# Minibinder edits against a *Streptomyces lydicus* DNA-binding protein

The target is a sigma factor-like helix-turn-helix DNA-binding protein from *Streptomyces lydicus*.

Target sequence: MTASLGYTAFRLLYEDVYLTYAERRLGDRQAASGAVLAAFGALSAVWGEVLSSSSPAAIAWQVLDHAVCAGRPECGTAQGVDALRDVLPAEQADAVLIHRCMGMSVREAAALMGIEESTLAALLRMAERNLPRG

Starting binder sequence: MKKKKSKKLKKEFEENLKILSEENPEFEEVIKKLNYEFDSEEVLSLLKVLLHMRPEDRVKVLRKIAEEFEKQ

The two are predicted to dock like this:
């Protein structure tokens, strides 16, 4: 029904970056838009609980990932678009995508994922070690 | 009983605004302006979510909210 001002503030802060991330993951603007809409719809339905949590950003990030995974094309026409997750664990792939591909600082990326900066830095170091050397 | 709920809402509002203003003193005027345009319960929900944000993100969000409702 009527979204709270708090929910609206949260959505306005993150909706554009969520769309950018989803588009990078899905390779399709329509699919990305649908995934982001589904994610915020789910968050809206339980917003009181999300706001009461220790990290609304972390919950929202998990909801977005779920919506993106559900929005992937069945035909596999997005070959290579989600390539980081083919070779890295999900969190490491996300850290690399957000920081290096989307150009967000470590501080910004950590806030987006709802994790500590030191955790994000560790994910990036682990990703460097896990990437194929050739 | 409406007045009693309003007094409790005002107290919670003032408590959250005080915490927020200690980190971003300029927000007090912005929040008071929003409180004229929106129900205090709505503005309280905003205060609560802002407390989960980094101070720099709070500035971005308040700017976006102002742009969203500039037609007033």
């Amino acid at each position: 029904m009527t979204a709270s001002l708090g929910y609206t503030a949260f959505r306005l802060l993150y909706e554009d970056v969520y769309l950018t991330y989803a588009e990078r993951r899905l390779g399709d603007r329509q699919a990305a838009s649908g995934a982001v809409l589904a994610a915020f719809g789910a968050l809206s339905a339980v917003w009181g609980e999300v706001l009461s949590s220790s990290s609304p950003a972390a919950i929202a990030w998990q909801v977005l990932d779920h919506a993106v995974c559900a929005g992937r094309p069945e035909c596999g026409t997005a070959q290579g678009v989600d390539a980081l997750r083919d070779v890295l664990p999900a969190e490491q792939a996300d850290a690399v995508l957000i920081h290096r591909c989307m150009g967000m600082s470590v501080r910004e990326a950590a806030a987006l994922m709802g994790i500590e900066e030191s955790t994000l830095a560790a994910l990036l170091r682990m990703a460097e070690r896990n990437l194929p050397r050739g | 009983m409406k007045k009693k709920k309003s007094k409790k809402l005002k107290k919670e509002f003032e408590e959250n605004l005080k915490i927020l203003s200690e980190e971003n003193p300029e927000f007090e005027e912005v929040i008071k302006k929003l409180n004229y345009e929106f129900d205090s319960e709505e503005v309280l929900s905003l205060l609560k979510v802002l407390l989960h944000m980094r101070p720099e993100d709070r500035v971005k969000v308040l700017r976006k909210i102002a742009e969203e409702f500039e037609k007033q």

All structures and effects on binding are computed, and none has been tested experimentally.

## Step 1: K64F

With K64F, predicted binding weakens sharply. Binder Lys64, in helix 4, lies against target Leu12. Phenylalanine might seem a natural partner for leucine, but the variant has no reliable pose, which suggests that a rigid ring cannot replace the flexible, charged chain.

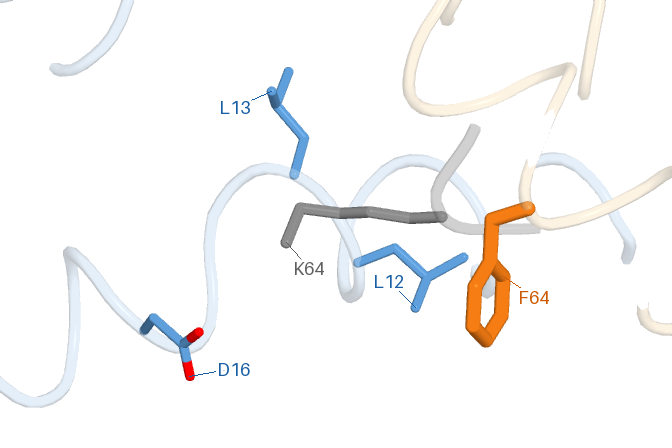
K64F near target Leu12, Leu13 and Asp16, with the old side chain gray, the new one orange and target residues blue. Only one of the repeated predictions is pictured each time, with dashes for its possible hydrogen bonds; the text goes by what most predictions agree on, which may be fewer bonds.

## Step 2: E42N

Given E42N, the variant is expected to bind better than the starting design. In binder helix 3, Asn42 keeps the glutamate's hydrogen bond to the backbone of target Leu5 and also nestles against that residue. Binder Ser45 gains a hydrogen bond to target Ser4. The shorter, neutral amide probably fits more closely beside the leucine. This variant becomes the parent.

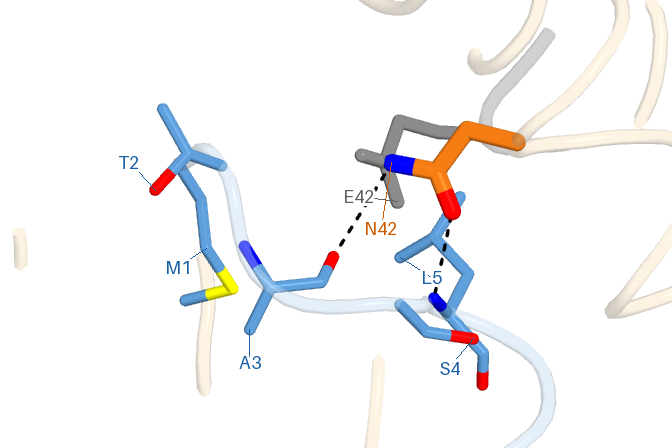
E42N beside target Met1 through Leu5.

## Step 3: K64Y

K64Y is of interest because it is predicted to impair binding. Binder Tyr64 still touches target Leu12 but lacks the backbone hydrogen bond that lysine makes there in the parent. Binder Arg54 gains contact with target Glu108, while the Ser45 bond to target Ser4 and the Glu56 salt bridge to target Arg107 disappear. Both aromatic results suggest that lysine's reach and amine matter. The parent is unchanged.

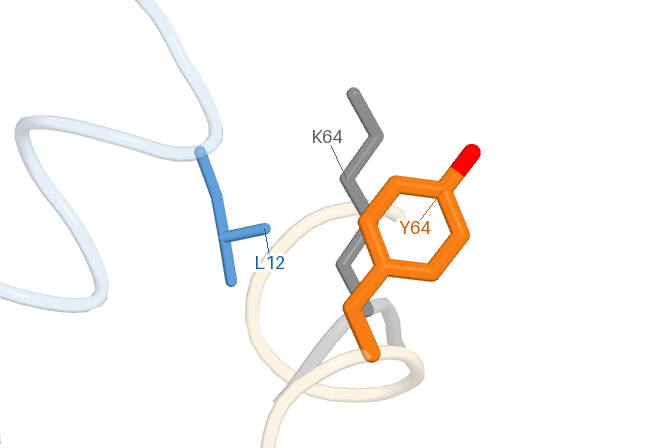
K64Y beside target Leu12.

## Step 4: L46Y

With L46Y, modeled binding drops steeply. Binder Leu46, in helix 3, makes a hydrophobic contact with target Leu5. Tyrosine may fit this space poorly, although the variant's placement is too uncertain to show how.

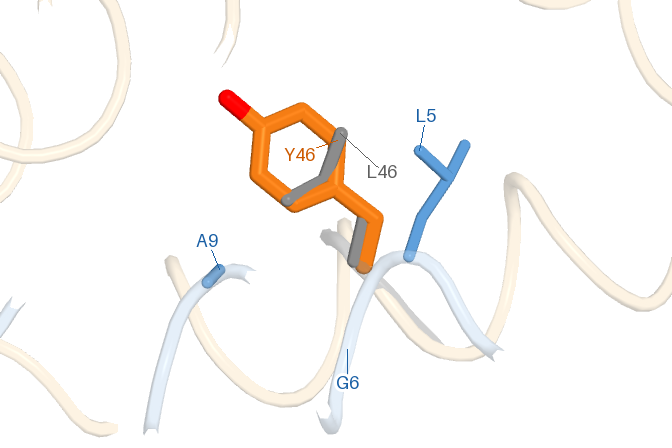
L46Y near target Leu5, Gly6 and Ala9.

## Step 5: L46I

Given L46I, the variant is expected to fall far short of the parent. No dependable pose emerges, even though isoleucine matches leucine in size and hydrophobicity. Branching nearer the backbone may disturb the helix or its fit against target Leu5.

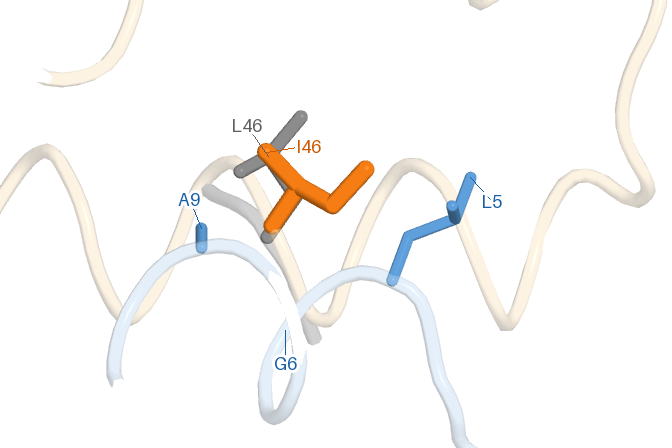
L46I near target Leu5, Gly6 and Ala9.

## Step 6: L46F

L46F merits attention because it greatly impairs predicted binding. Binder Phe46 reaches target Ala9 as well as Leu5, and binder Ile65 picks up target Leu12. However, binder Ser45 loses its hydrogen bonds to target Ser4 and Gly6, and binder Lys48 leaves target Leu51. The ring appears to gain contact at its helix 3 neighbors' expense.

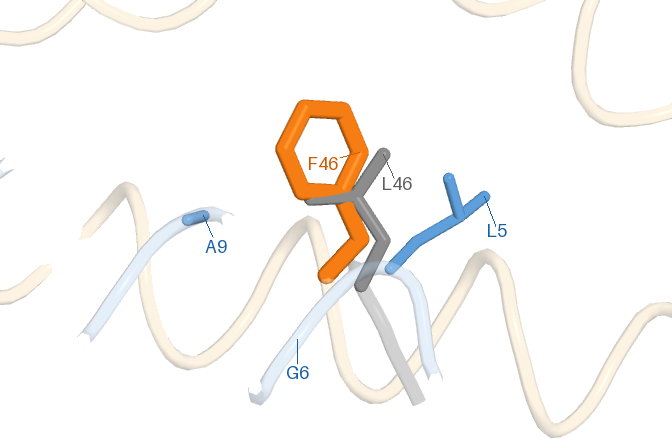
L46F near target Leu5, Gly6 and Ala9.

## Step 7: S45N/L46Y

With S45N/L46Y, predicted binding is much weaker. In the parent, binder Ser45 hydrogen bonds to target Ser4 and the Gly6 backbone, while the variant cannot be placed reliably. L46Y alone is already very unfavorable, so this shows only that asparagine does not rescue it.

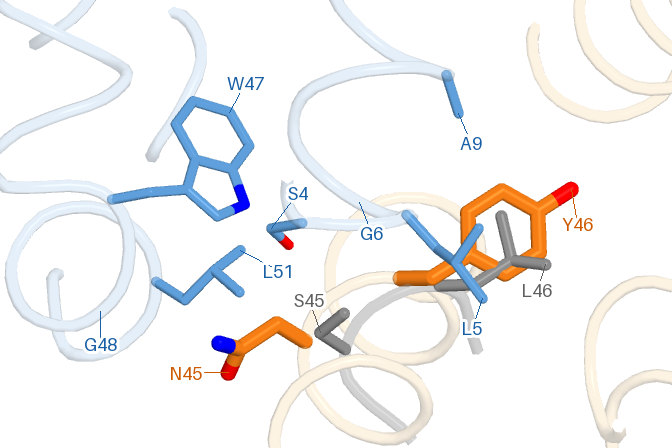
S45N/L46Y near target Ser4, Leu5, Gly6, Ala9, Trp47, Gly48 and Leu51.

## Step 8: F38R/S45D

Given F38R/S45D, the variant is expected to bind less well than the parent. Binder Phe38, in a loop, rests against target Leu5, whereas Arg38 finds no lasting partner. Binder Asp45 gives up the serine's hydrogen bonds and instead touches target Leu51. Both edits bring charge toward a largely nonpolar surface, and either could be responsible.

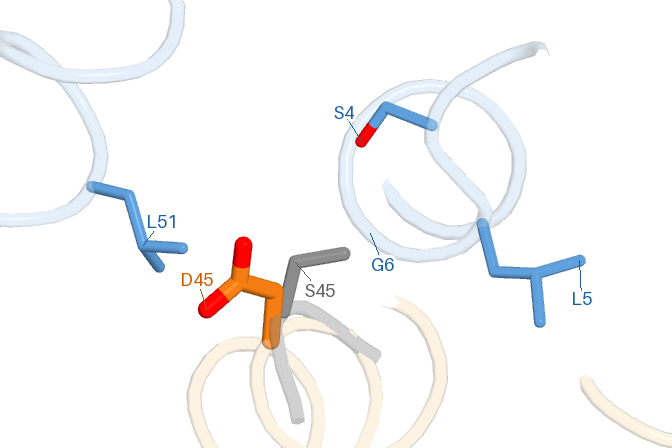
S45D near target Ser4, Leu5, Gly6 and Leu51.

## Step 9: S45R

S45R is informative because it severely impairs modeled binding on its own. The variant has no trustworthy pose. Binder Ser45 sits close to the target backbone at Gly6, where there is probably little room for a long, charged side chain.

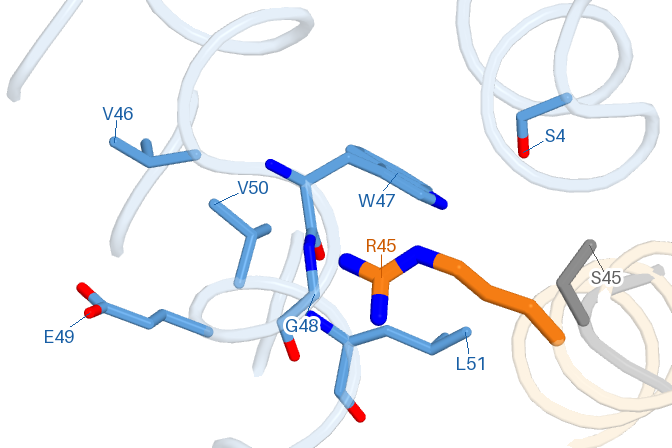
S45R overlaid on the parent's pose, near target Ser4 and Val46 through Leu51.

## Step 10: F38H

With F38H, predicted binding holds about steady. Binder His38 preserves the contact with target Leu5, suggesting that a smaller, more polar ring suffices. The hydrogen bond from binder Ser45 to target Ser4 disappears with little apparent cost. The parent keeps Phe38.

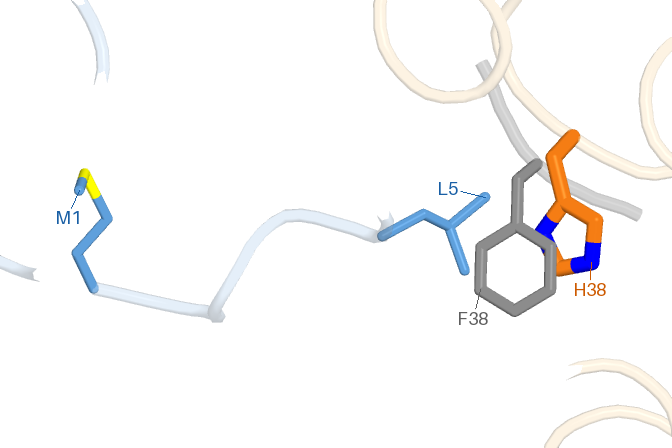
F38H near target Met1 and Leu5.

## Step 11: L46H

Given L46H, the variant is expected to bind far less well than the parent. A polar ring replaces the leucine facing target Leu5, and the binder's placement becomes uncertain. Together with the tyrosine, isoleucine and phenylalanine results, this points to a need for leucine's particular shape.

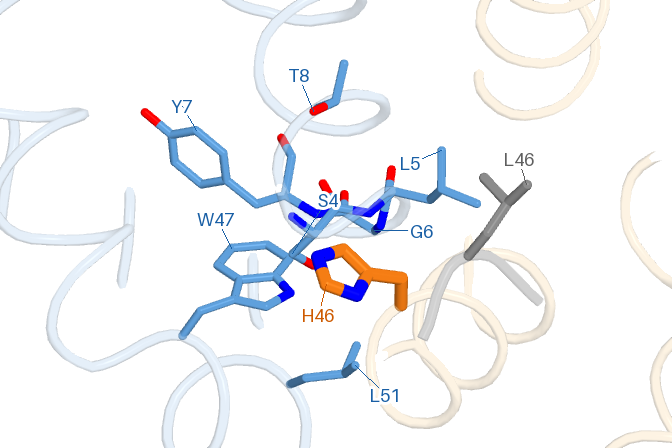
L46H overlaid on the parent's pose, near target Ser4 through Thr8, Trp47 and Leu51.

## Step 12: E56R

E56R deserves a look because it is predicted to weaken binding. Binder Glu56, in helix 4, forms a salt bridge with target Arg107, while Arg56 makes no persistent contact, plausibly through charge repulsion. Binder Val49 gains target Ala9, but Lys64 lets go of target Leu12 and Ser45 loses its bond to target Ser4. The edit is dropped.

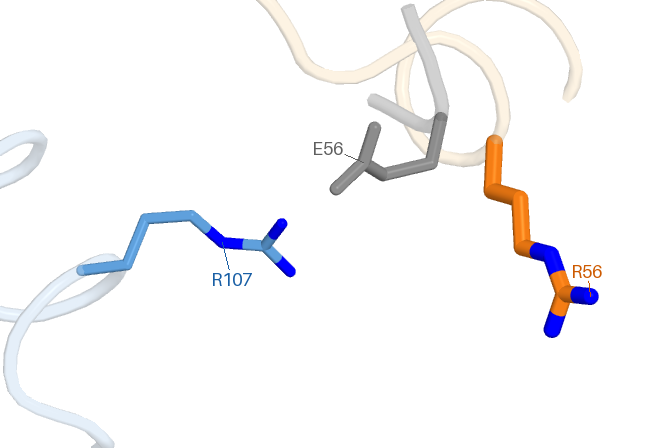
E56R near target Arg107.

## Step 13: I65V

With I65V, predicted binding improves. In binder helix 4, Val65 retains the isoleucine's contact with target Ala9. The gains lie elsewhere: binder Arg54 meets target Ala111, and binder Glu68 forms a salt bridge with target Arg11. Removing a methyl group may let the helix settle more favorably. This variant becomes the parent.

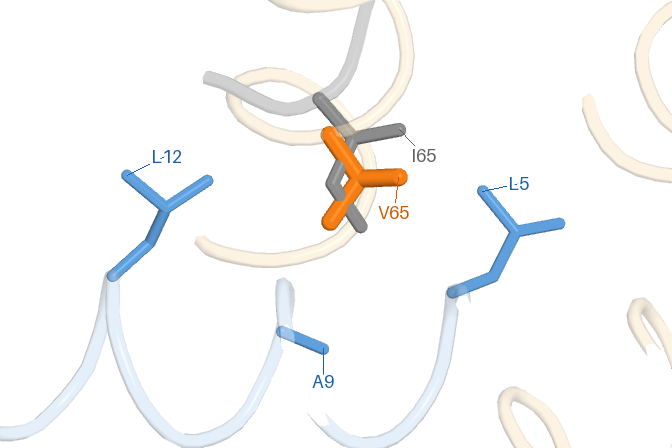
I65V near target Leu5, Ala9 and Leu12.

## Step 14: V61A/E68Y

Given V61A/E68Y, the variant is expected to surpass the parent in binding. In binder helix 4, Ala61 only grazes target Ala9 and Leu13, which valine contacts more fully, and nearby Met53 loses target Ala9. Binder Tyr68 trades the salt bridge with target Arg11 for packing against Thr8 and Leu12. The ring may add useful buried surface and the alanine may allow a closer approach, but their contributions cannot be separated. Both edits carry forward.

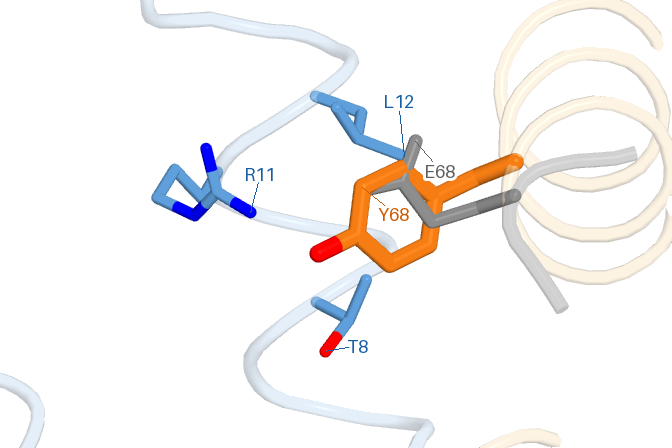
E68Y near target Thr8, Arg11 and Leu12.

## Step 15: V49K/A61V

V49K/A61V is notable because it sharply reduces predicted binding. Binder Val49, in helix 3, fills a hydrophobic site formed by target Gly6, Phe10, Trp47 and Leu51, and the variant yields no credible pose. Burying a lysine there is the likelier cause, since earlier parents accommodate Val61, but neither edit is tested alone.

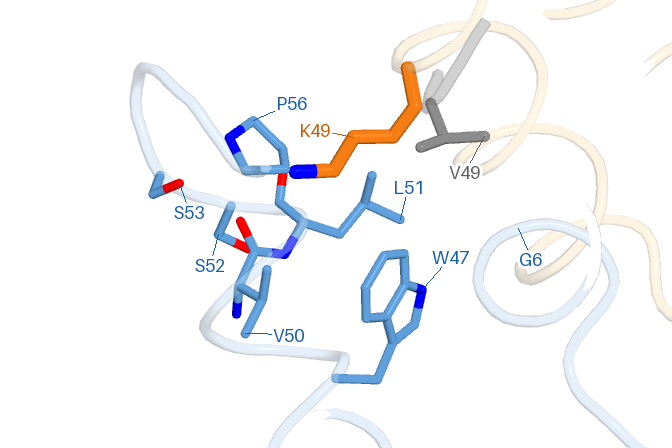
V49K overlaid on the parent's pose, near target Gly6, Trp47, Val50 through Ser53 and Pro56.

## Step 16: F38H/S45G

With F38H/S45G, modeled binding is essentially unchanged. Binder His38 keeps target Leu5 but lacks the phenylalanine's contact with Thr2. Binder Ser45 only brushes the target in this parent, and Gly45 likewise just skims target Gly6 and Leu51, while binder Leu46 gains Gly6. Small size seems to matter more at position 45 than the hydroxyl does. The parent is retained.

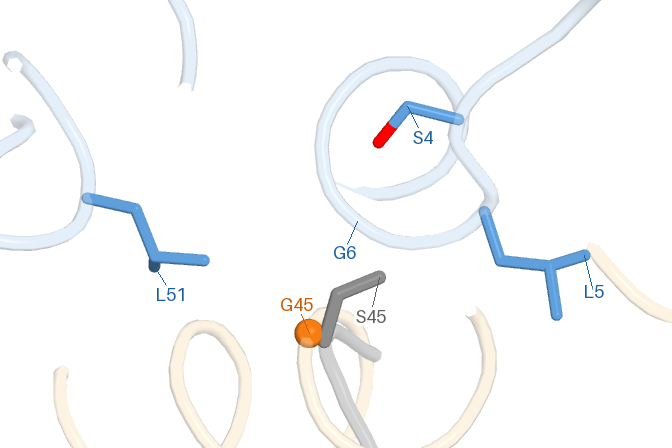
S45G near target Ser4, Leu5, Gly6 and Leu51.

## Step 17: V49F/Y68N

Given V49F/Y68N, the variant is expected to fall short of the parent. Binder Phe49 keeps target Phe10 but shifts from Gly6, Trp47 and Leu51 toward Ala9 and Leu13. Binder Asn68 keeps target Leu12 and loses Thr8.

Elsewhere, binder Ser45 and His52 gain hydrogen bonds to target Ser4 and the Leu51 backbone, respectively. Binder Asp57 leaves target Leu13 and takes over the Arg107 salt bridge from Glu56, while binder Arg54 loses target Ala111. The new polar contacts apparently do not offset the altered packing, and either edit could contribute.

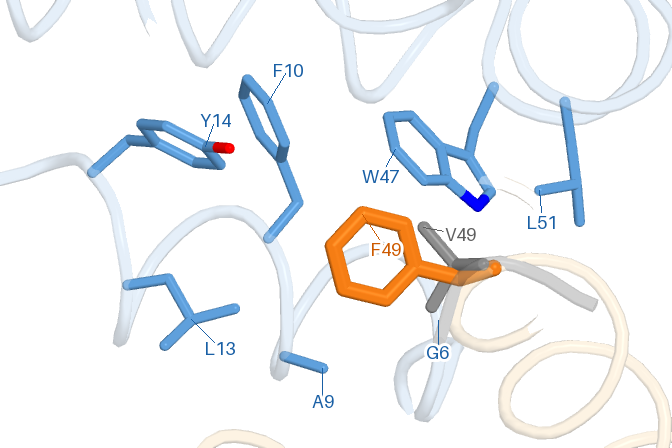
V49F near target Gly6, Ala9, Phe10, Leu13, Tyr14, Trp47 and Leu51.

## Final design: E42N/V61A/I65V/E68Y

The best design is the step 14 variant. It has a confidently modeled interface and is predicted to bind far better than the starting design.

Final binder sequence: MKKKKSKKLKKEFEENLKILSEENPEFEEVIKKLNYEFDSENVLSLLKVLLHMRPEDRVKALRKVAEYFEKQ

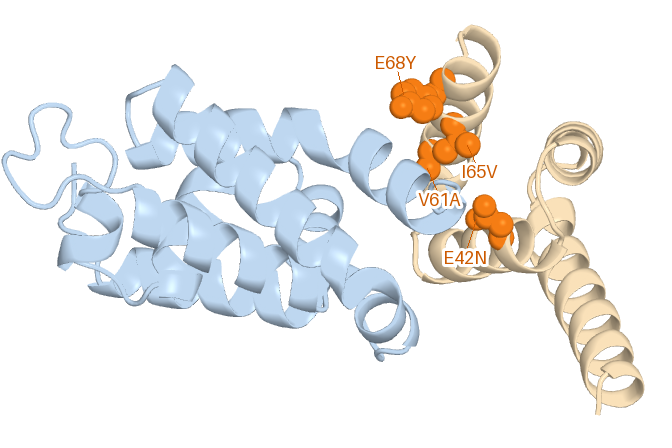
The final complex, with the target pale blue, the binder pale orange and the side chains that differ from the start as orange spheres.

## What the predictions favor

The predictions favor closely fitted hydrophobic side chains on binder helix 3: Leu46 against target Leu5, and Val49 among target Gly6, Phe10, Trp47 and Leu51. Around them, they favor a short, neutral Asn42 that hydrogen bonds to the backbone of target Ala3 and Leu5, a small serine or glycine at binder position 45, and a phenylalanine or histidine ring at position 38.

On binder helix 4, they favor the compact Val65 against target Ala9, and Ala61 paired with Tyr68, whose ring covers target Thr8 and Leu12. A flexible Lys64 suits target Leu12, and an acidic Glu56 complements target Arg107. Binder Met53, Asp57 and Lys60 also contact target Leu13, and Phe69 meets target Leu5 and Thr8, although these positions are untested.

The edits to avoid in the binder are rings or isoleucine at position 46, aromatics at 64, and arginine at 45 or 56. Charge or bulk at 49 and charge at 38 also look unfavorable, though that evidence comes only from paired edits.